A phenylalanine on a loop of the nitrogen regulatory protein P-II, from Mycobacterium tuberculosis, marked the site where our antibody Fv sat. The structures and binding effects you will hear about came from a prediction model, so take them as plausible estimates, with nothing measured.

The target was: MKLITAIVKPFTLDDVKTSLEDAGVLGMTVSEIQGYGRQKGHTEVYRGAEYSVDFVPKVRIEVVVDDSIVDKVVDSIVRAARTGKIGDGKVWVSPVDTIVRVRTGERGHDAL

The starting antibody was: VH: QITLKESGPTLVKPTQTLTLTCTFSGFFYFLSFFEASWIRQPPGKALEWLASIFWNDNEFYNPSLKSRLTVTKDTSKNQVVLTMTNMDPVDTATYYCARGYMFAVDYWGQGTLVTVSS VL: DIQMTQSPSSLSTSVGDRVTITCRASQDISDNLAWYQQKPGKAPKLLIYDADVLKSGVASRFSGSGSGTDFTFTISSLQPEDVATYFCQQYYSPPITFGQGTKLEIK

Structure prediction before any mutation:
């Protein structure tokens, strides 16, 4: 089992979600985050109420998948999230030692 | 699939108040930096932005129409509501709701034609 | 307010031709410009955002370029299904403004 974590631009979120569904991923979690990096902060419209900031809104997507589909899912996310501009984000993979479905107590692959 | 659907009256008399509702279905447009927008298109003319409301409750209005416009949301119903007072025949247009990020629009409703006449 | 001036207002070309439409902003809008396709009786469809980023699922014959005040939309090889009105939108600052549109027809 692997955890796939993706940081993507908000405008690509719907495309990433669709791409994940097409790859057979049924469950995911999404959170708002603020990213710091090469991409500069907000435009002057939003910064009219705020001054310049180094942090930019991003979306974090997390999915747990079987090892057999990790590369397919990573590729799907990357294609859907790519704009070719600075700040497109990153995807990384972490091992998951234990997963349990809260409702049923099912473990491992059966918890997916 | 994301869908946006406008609902409300198609015929309004001059001086009356127009109330339009946009119903959203789909995913994740409830993040704080997404917005719903109302945009209209008079027959044969350019699109005109009316108002936007972000899921963090920030509201923005076209300054030329601000005194006549109110935008509100009801997150329990997945709805955004536009109210436009003192309607005039020049306000005859197709009214669209739309979803965007920082005012860049990526999804549009089908639009609803509102005719203002006696 | 930022005015968007689009050119030409209409054009008629042949299938397979290269189509070029321009949009000029009355002030610097960086790359905060989108291009939309609107077919008769239908809602607009986003084609390009941030001046040159193709929206997912949009045909590769569509492209955009420019920054600052001058922007270009291109169809590399016109197809029959591309008959529509095309318009630009700035989202640099409110009030959000649109070009008046370019009606594209096939000879």
């Amino acid at each position: 089992m692997k955890l796939i974590t993706a940081i993507v631009k908000p405008f690509t979120l719907d495309d990433v979600k669709t791409s994940l569904e097409d790859a057979g991923v049924l469950g995911m979690t999404v959170s708002e985050i603020q990213g710091y990096g090469r991409q500069k902060g907000h435009t002057e419209v939003y910064r009219g109420a705020e001054y310049s900031v180094d942090f930019v809104p991003k979306v974090r997507i997390e999915v747990v998948v079987d090892d057999s589909i990790v590369d397919k899912v990573v590729d799907s996310i990357v294609r859907a999230a790519r704009t070719g501009k600075i700040g497109d984000g990153k995807v990384w993979v972490s091992p998951v030692d234990t997963i349990v479905r809260v409702r049923t107590g099912e473990r491992g692959h059966d918890a997916l | 699939q994301i869908t946006l659907k406008e609902s409300g009256p198609t015929l309004v008399k001059p001086t009356q108040t127009l109330t339009l509702t946009c119903t959203f279905s789909g995913f994740f447009y409830f993040l704080s930096f997404f917005e719903a927008s109302w945009i209209r298109q008079p027959p044969g003319k350019a699109l005109e932005w009316l108002a936007s409301i972000f899921w963090n409750d920030n509201e923005f209005y076209n300054p030329s129409l601000k005194s006549r416009l109110t935008v509100t949301k009801d997150t329990s119903k997945n709805q955004v509501v536009l109210t436009m007072t003192n309607m005039d025949p020049v306000d005859t247009a197709t009214y669209y709701c739309a979803r965007g990020y920082m005012f860049a629009v990526d999804y549009w409703g089908q639009g609803t034609l509102v005719t203002v006449s006696s | 307010d930022i005015q968007m001036t689009q050119s030409p207002s209409s054009l008629s070309t042949s299938v397979g031709d290269r189509v070029t439409i321009t949009c000029r902003a009355s002030q610097d809008i960086s790359d905060n410009l989108a291009w939309y396709q609107q077919k008769p009786g239908k809602a607009p469809k986003l084609l390009i955002y941030d001046a040159d980023v193709l929206k997912s699922g949009v045909a590769s014959r569509f492209s955009g370029s420019g920054s600052g005040t001058d922007f270009t939309f291109t169809i590399s090889s016109l197809q029959p299904e591309d008959v529509a009105t095309y318009f630009c939108q700035q989202y640099y600052s409110p009030p959000i403004t649109f070009g008046q549109g370019t009606k594209l027809e096939i000879k």

I'll label antibody residues HC or LC, for heavy or light chain, numbered sequentially along each; unlabelled residues are the target's. That phenylalanine, Phe11, lay between CDR-H3 and the LC framework. Elsewhere, Tyr46 met hydrophobic HC side chains, and Lys85 paired with LC Asp31 and LC Asp52.

The first step was HC A104M + LC P94L. The alanine had touched Phe11, and the proline Val45. The result was a predicted gain, and both were kept. In a shifted pose, HC Met104 stayed on Phe11, LC Leu94 only grazed Arg47 through Ala49, and HC Tyr101 hydrogen-bonded to the Pro57 backbone. Methionine may have fitted the ring better, though either replacement could have been responsible.

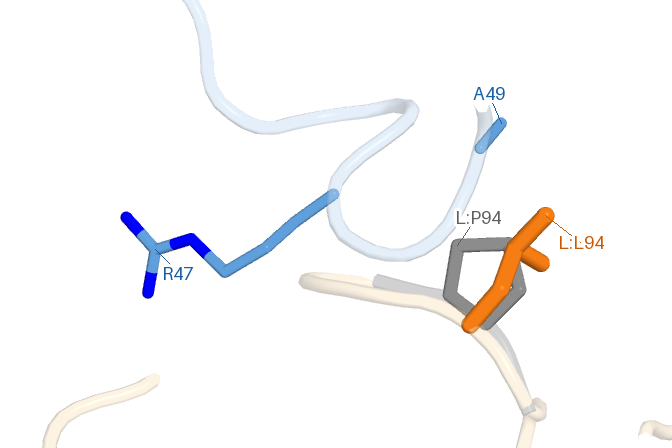
LC P94L near Arg47 and Ala49, with the old binder laid onto the new pose, the old side chain gray, the new orange and target residues blue. These views use one predicted model apiece and draw its polar contacts as dashes; the text goes by what most predictions agree on, which may be fewer bonds.

Next came HC F34W + HC F54V + HC R99I + LC D52Y. HC Phe34 had rested on Pro10 and Phe11, LC Asp52 had bridged to Lys85, and the other two had no stable partner by then. A large predicted loss followed. Tryptophan kept the same neighbours and valine reached Tyr46, but tyrosine merely leaned on Lys85. Losing that salt bridge was one plausible cost.

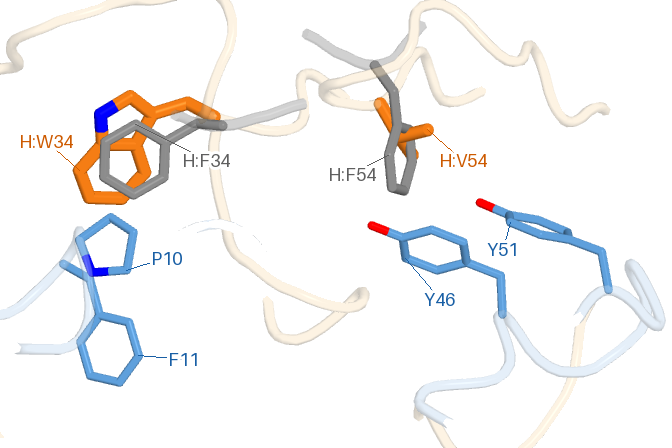
HC F34W + HC F54V with Pro10, Phe11, Tyr46 and Tyr51.

In HC F33L + HC F34Y + HC F54N + HC E59K, only two of the old residues had steady contacts: HC Phe33 with Pro10, Glu32 and Val59, and HC Phe34 with Pro10 and Phe11. This gave a predicted gain and became the best design so far. Leucine lay against Pro10, Glu32 and Pro57, while tyrosine hydrogen-bonded to the backbone of Pro10 and Phe11. Adding a hydroxyl while retaining the ring probably helped, although it was never tested alone.

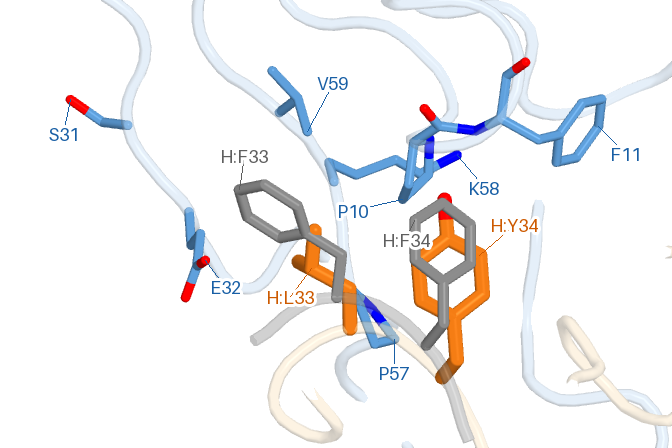
HC F33L + HC F34Y with Pro10, Phe11, Glu32, Pro57 and Val59.

HC M104V then changed the methionine on Phe11, and the model predicted a loss. Valine still touched the ring, but the pose moved and HC Tyr34 lost its bond to the Phe11 backbone. A long, flexible side chain seemed to suit this spot better than a short one.

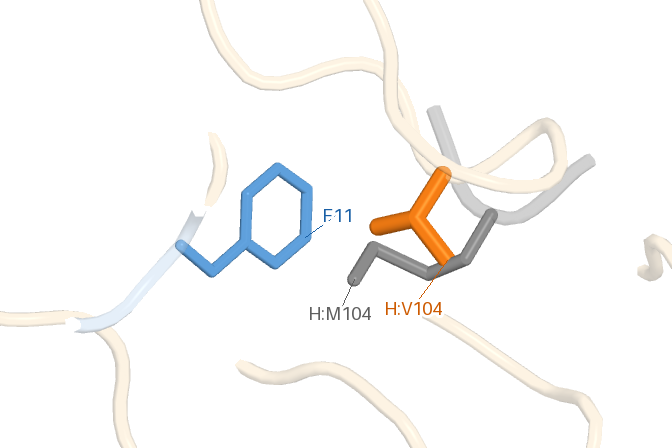
HC M104V beside Phe11.

HC Y101E replaced a tyrosine that touched Pro10, Phe11 and Pro57 and bonded to the Pro57 backbone. The predicted loss was large. Glutamate bonded to the Phe11 backbone but let go of Pro57, and HC Leu33 came away from both prolines. Presumably a charged group was a poor substitute for a ring spanning this nonpolar patch.

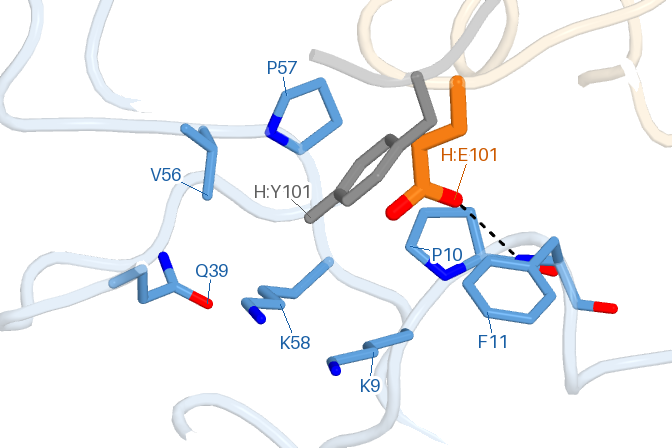
HC Y101E among Pro10, Phe11 and Pro57.

With HC L31T + HC M102F, the outgoing leucine had no regular partner, while the methionine touched His42 and Val56. Predicted binding was essentially unchanged, and neither was kept. Phenylalanine also reached Tyr46, Val53 and Pro57, so broader contact did not guarantee improvement.

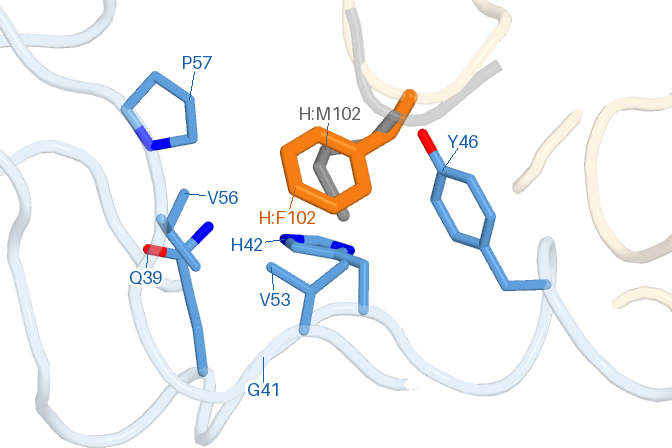
HC M102F with His42, Tyr46, Val53, Val56 and Pro57.

The next step combined HC L33F + HC F103Y + HC D106W + LC Y92E. The leucine had touched Pro10, Glu32 and Pro57, the phenylalanine nothing consistently, the aspartate Phe11 faintly, and the tyrosine Val45. Together they produced a predicted loss. HC Tyr103 bonded to Glu44 and HC Trp106 met Phe11, but the pose shifted and HC Tyr34 lost its bond to Pro10. The added bulk may have displaced a better arrangement.

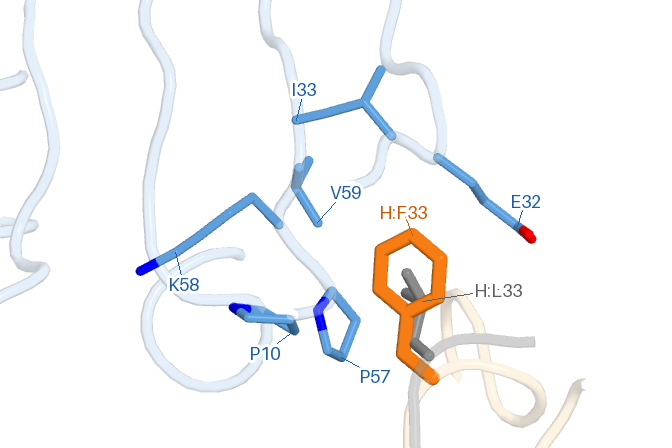
HC L33F with Pro10, Glu32, Pro57, Lys58 and Val59.

LC Y92I changed only that tyrosine on Val45. The prediction stayed about level, so tyrosine remained. Isoleucine just brushed Arg47 and Gly48, while in a shifted pose CDR-H1 picked up contacts with Leu13 and Val30, perhaps compensating.

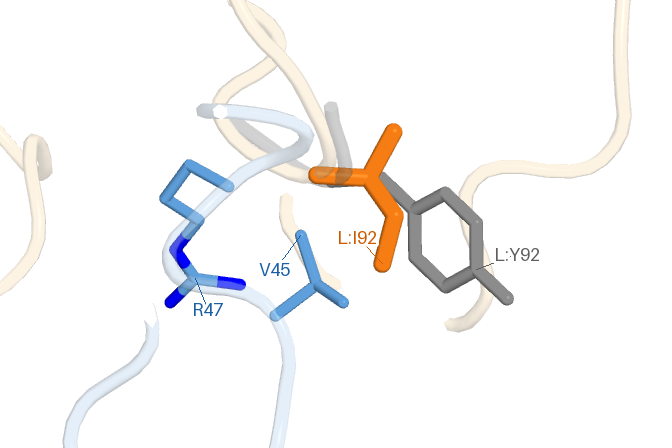
LC Y92I near Val45 and Arg47.

HC S32Y + LC D52W replaced a serine hydrogen-bonded to Glu32 and an aspartate paired with Lys85. Here the model predicted a large loss. Each ring lay against the old partner, and the pose moved. As with LC D52Y, an aromatic could not supply the charge that complemented lysine, though neither step isolated that effect.

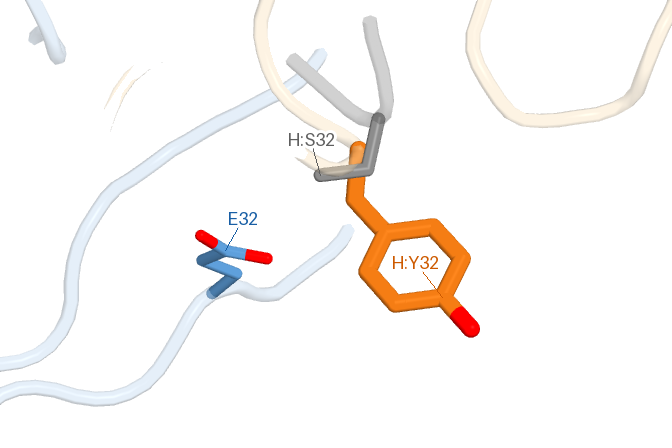
HC S32Y beside Glu32.

LC N32H exchanged an asparagine that hydrogen-bonded to His42. It brought a predicted gain and was carried forward. Histidine bonded to the Gly41 backbone instead, while HC Trp55 gained contact with Tyr46 and LC Leu94 with Val45. The new bond may have settled that target loop against both chains.

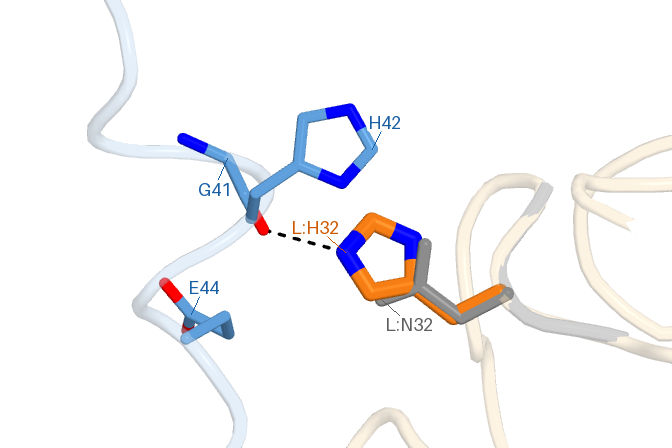
LC N32H with Gly41, His42 and Glu44.

On that design, HC R99Y replaced an arginine that only skimmed Phe11. A predicted loss resulted. Tyrosine found no lasting partner, and hydrogen bonds from HC Tyr34 to Phe11 and HC Glu35 to Tyr46 disappeared, suggesting an indirect effect.

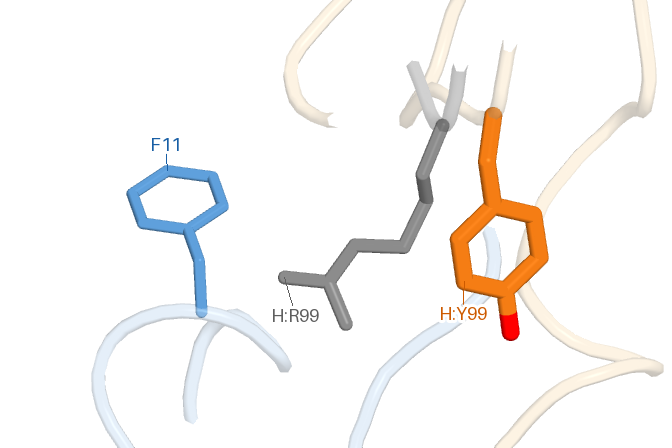
HC R99Y near Phe11.

Then came HC L33V + HC N54T + HC K59V + LC I96F. The leucine had touched Pro10, Glu32 and Pro57, and the asparagine now bonded to Tyr46; the lysine grazed Tyr51, and the isoleucine Val45. This was a predicted loss. HC Val33 kept its neighbours, HC Thr54 met Tyr51 and LC Phe96 reached Tyr46. But Tyr46 lost its bonds to HC positions 35 and 54, which packing apparently did not repay.

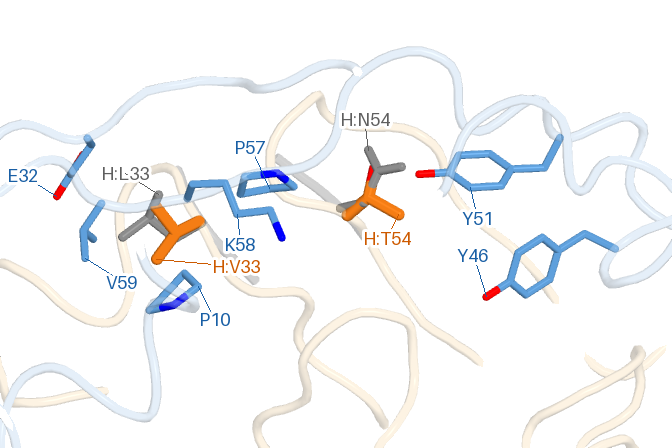
HC L33V + HC N54T with Pro10, Glu32, Tyr46, Tyr51 and Pro57.

HC R99F revisited the arginine at the edge of Phe11. This time the predicted loss was large. Phenylalanine made no stable contact, and the same hydrogen bonds vanished as with tyrosine. Arginine may have supported the surrounding loops or complemented the acidic Asp14, its partner at the start. The contacts did not explain why phenylalanine fared worse than tyrosine.

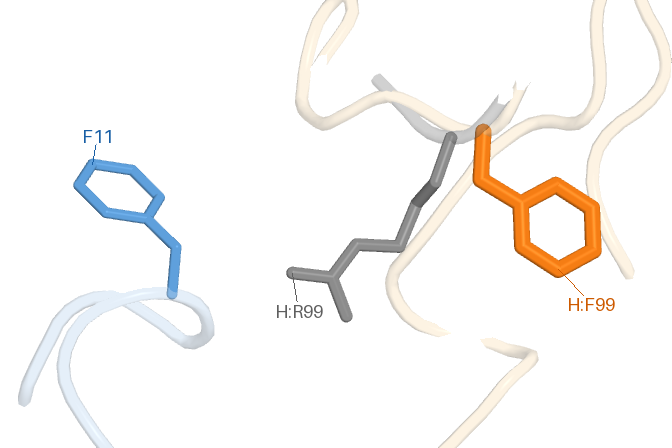
HC R99F near Phe11.

In HC E35M + HC N54I + HC F103M + LC Y92H, the glutamate and asparagine had both bonded to Tyr46, the phenylalanine had lain on Val45 and Tyr46, and the tyrosine had held Glu44 and Val45. The step ended in a large predicted loss. HC Ile54 and HC Met103 still contacted Tyr46, but LC His92 only grazed Arg47. Nonpolar replacements probably left the Tyr46 hydroxyl short of partners.

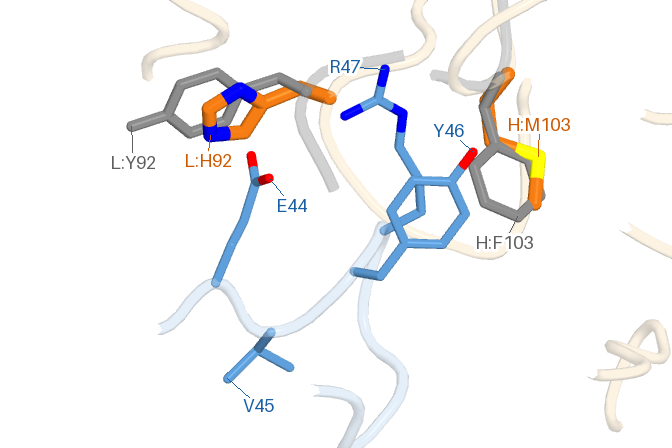
HC F103M + LC Y92H with Glu44, Val45, Tyr46 and Arg47.

Another step was HC F28V + HC F30G + HC M102F + LC H32K. HC Phe28 had touched Leu13 and Val30, HC Phe30 nothing steadily, the methionine His42, Thr43, Tyr46 and Val56, and the histidine Gly41. Predicted binding hardly moved, and the best design so far stood. Valine lost contact, HC Phe102 spread further, and lysine preserved the Gly41 backbone bond, so the effects may have cancelled.

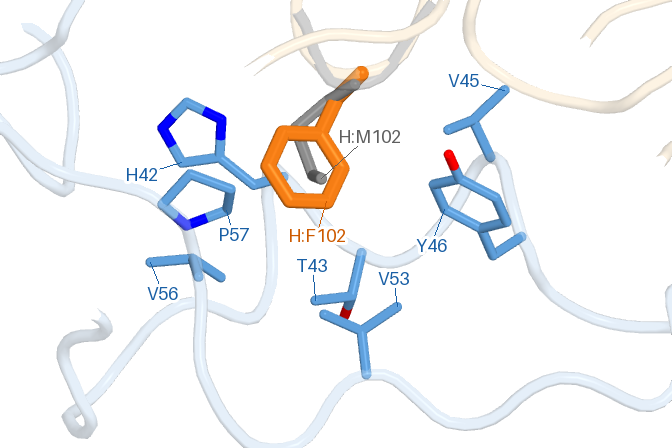
HC M102F with His42, Thr43, Val45, Tyr46, Val53, Val56 and Pro57.

HC W55Q + HC K59L replaced a tryptophan lying across Tyr46, Val53 and Pro57, and a lysine just reaching Tyr51. The model predicted a loss. Glutamine retained only Pro57, and leucine had no consistent contact. The broad indole had likely helped by covering those residues together.

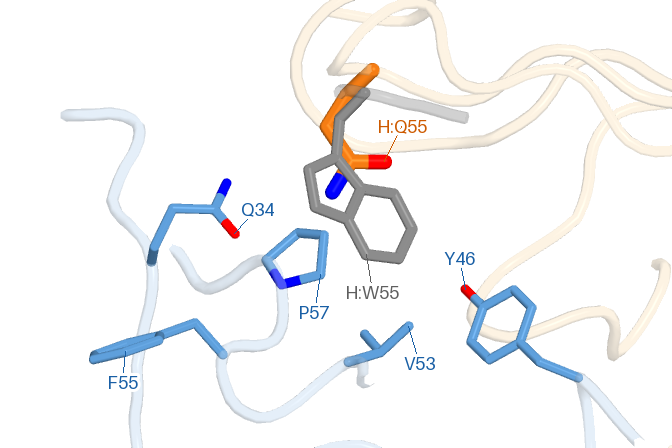
HC W55Q with Tyr46, Val53 and Pro57.

The best design overall therefore carried HC F33L + HC F34Y + HC F54N + HC E59K + HC A104M + LC N32H + LC P94L. It showed a large predicted gain over the start, with a confidently modelled interface.

Its sequence was: VH: QITLKESGPTLVKPTQTLTLTCTFSGFFYFLSLYEASWIRQPPGKALEWLASINWNDNKFYNPSLKSRLTVTKDTSKNQVVLTMTNMDPVDTATYYCARGYMFMVDYWGQGTLVTVSS VL: DIQMTQSPSSLSTSVGDRVTITCRASQDISDHLAWYQQKPGKAPKLLIYDADVLKSGVASRFSGSGSGTDFTFTISSLQPEDVATYFCQQYYSLPITFGQGTKLEIK

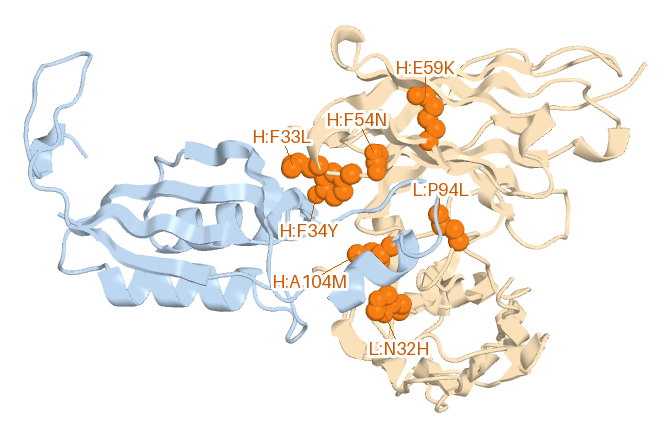
The final complex, with the target pale blue, the binder pale orange and side chains that differ from the start as orange spheres.

So what did this target want? Around Pro10, Phe11 and Pro57, the predictions favored tyrosines at HC 34 and 101, which both packed and bonded to backbone, alongside leucine at HC 33 and methionine at HC 104. Around Tyr46, they favored polar partners at HC 35 and 54 within hydrophobic surroundings that included HC Trp55, with LC His32 holding the Gly41 backbone. Lys85 appeared best served by aspartates, including LC Asp52.

The predictions argued against glutamate at HC 101, valine at HC 104 and aromatics in place of HC Arg99, however idle that arginine looked. Less certainly, because those replacements came in groups, they also argued against trading the polar partners of Tyr46, Glu32 or Lys85 for hydrophobic bulk.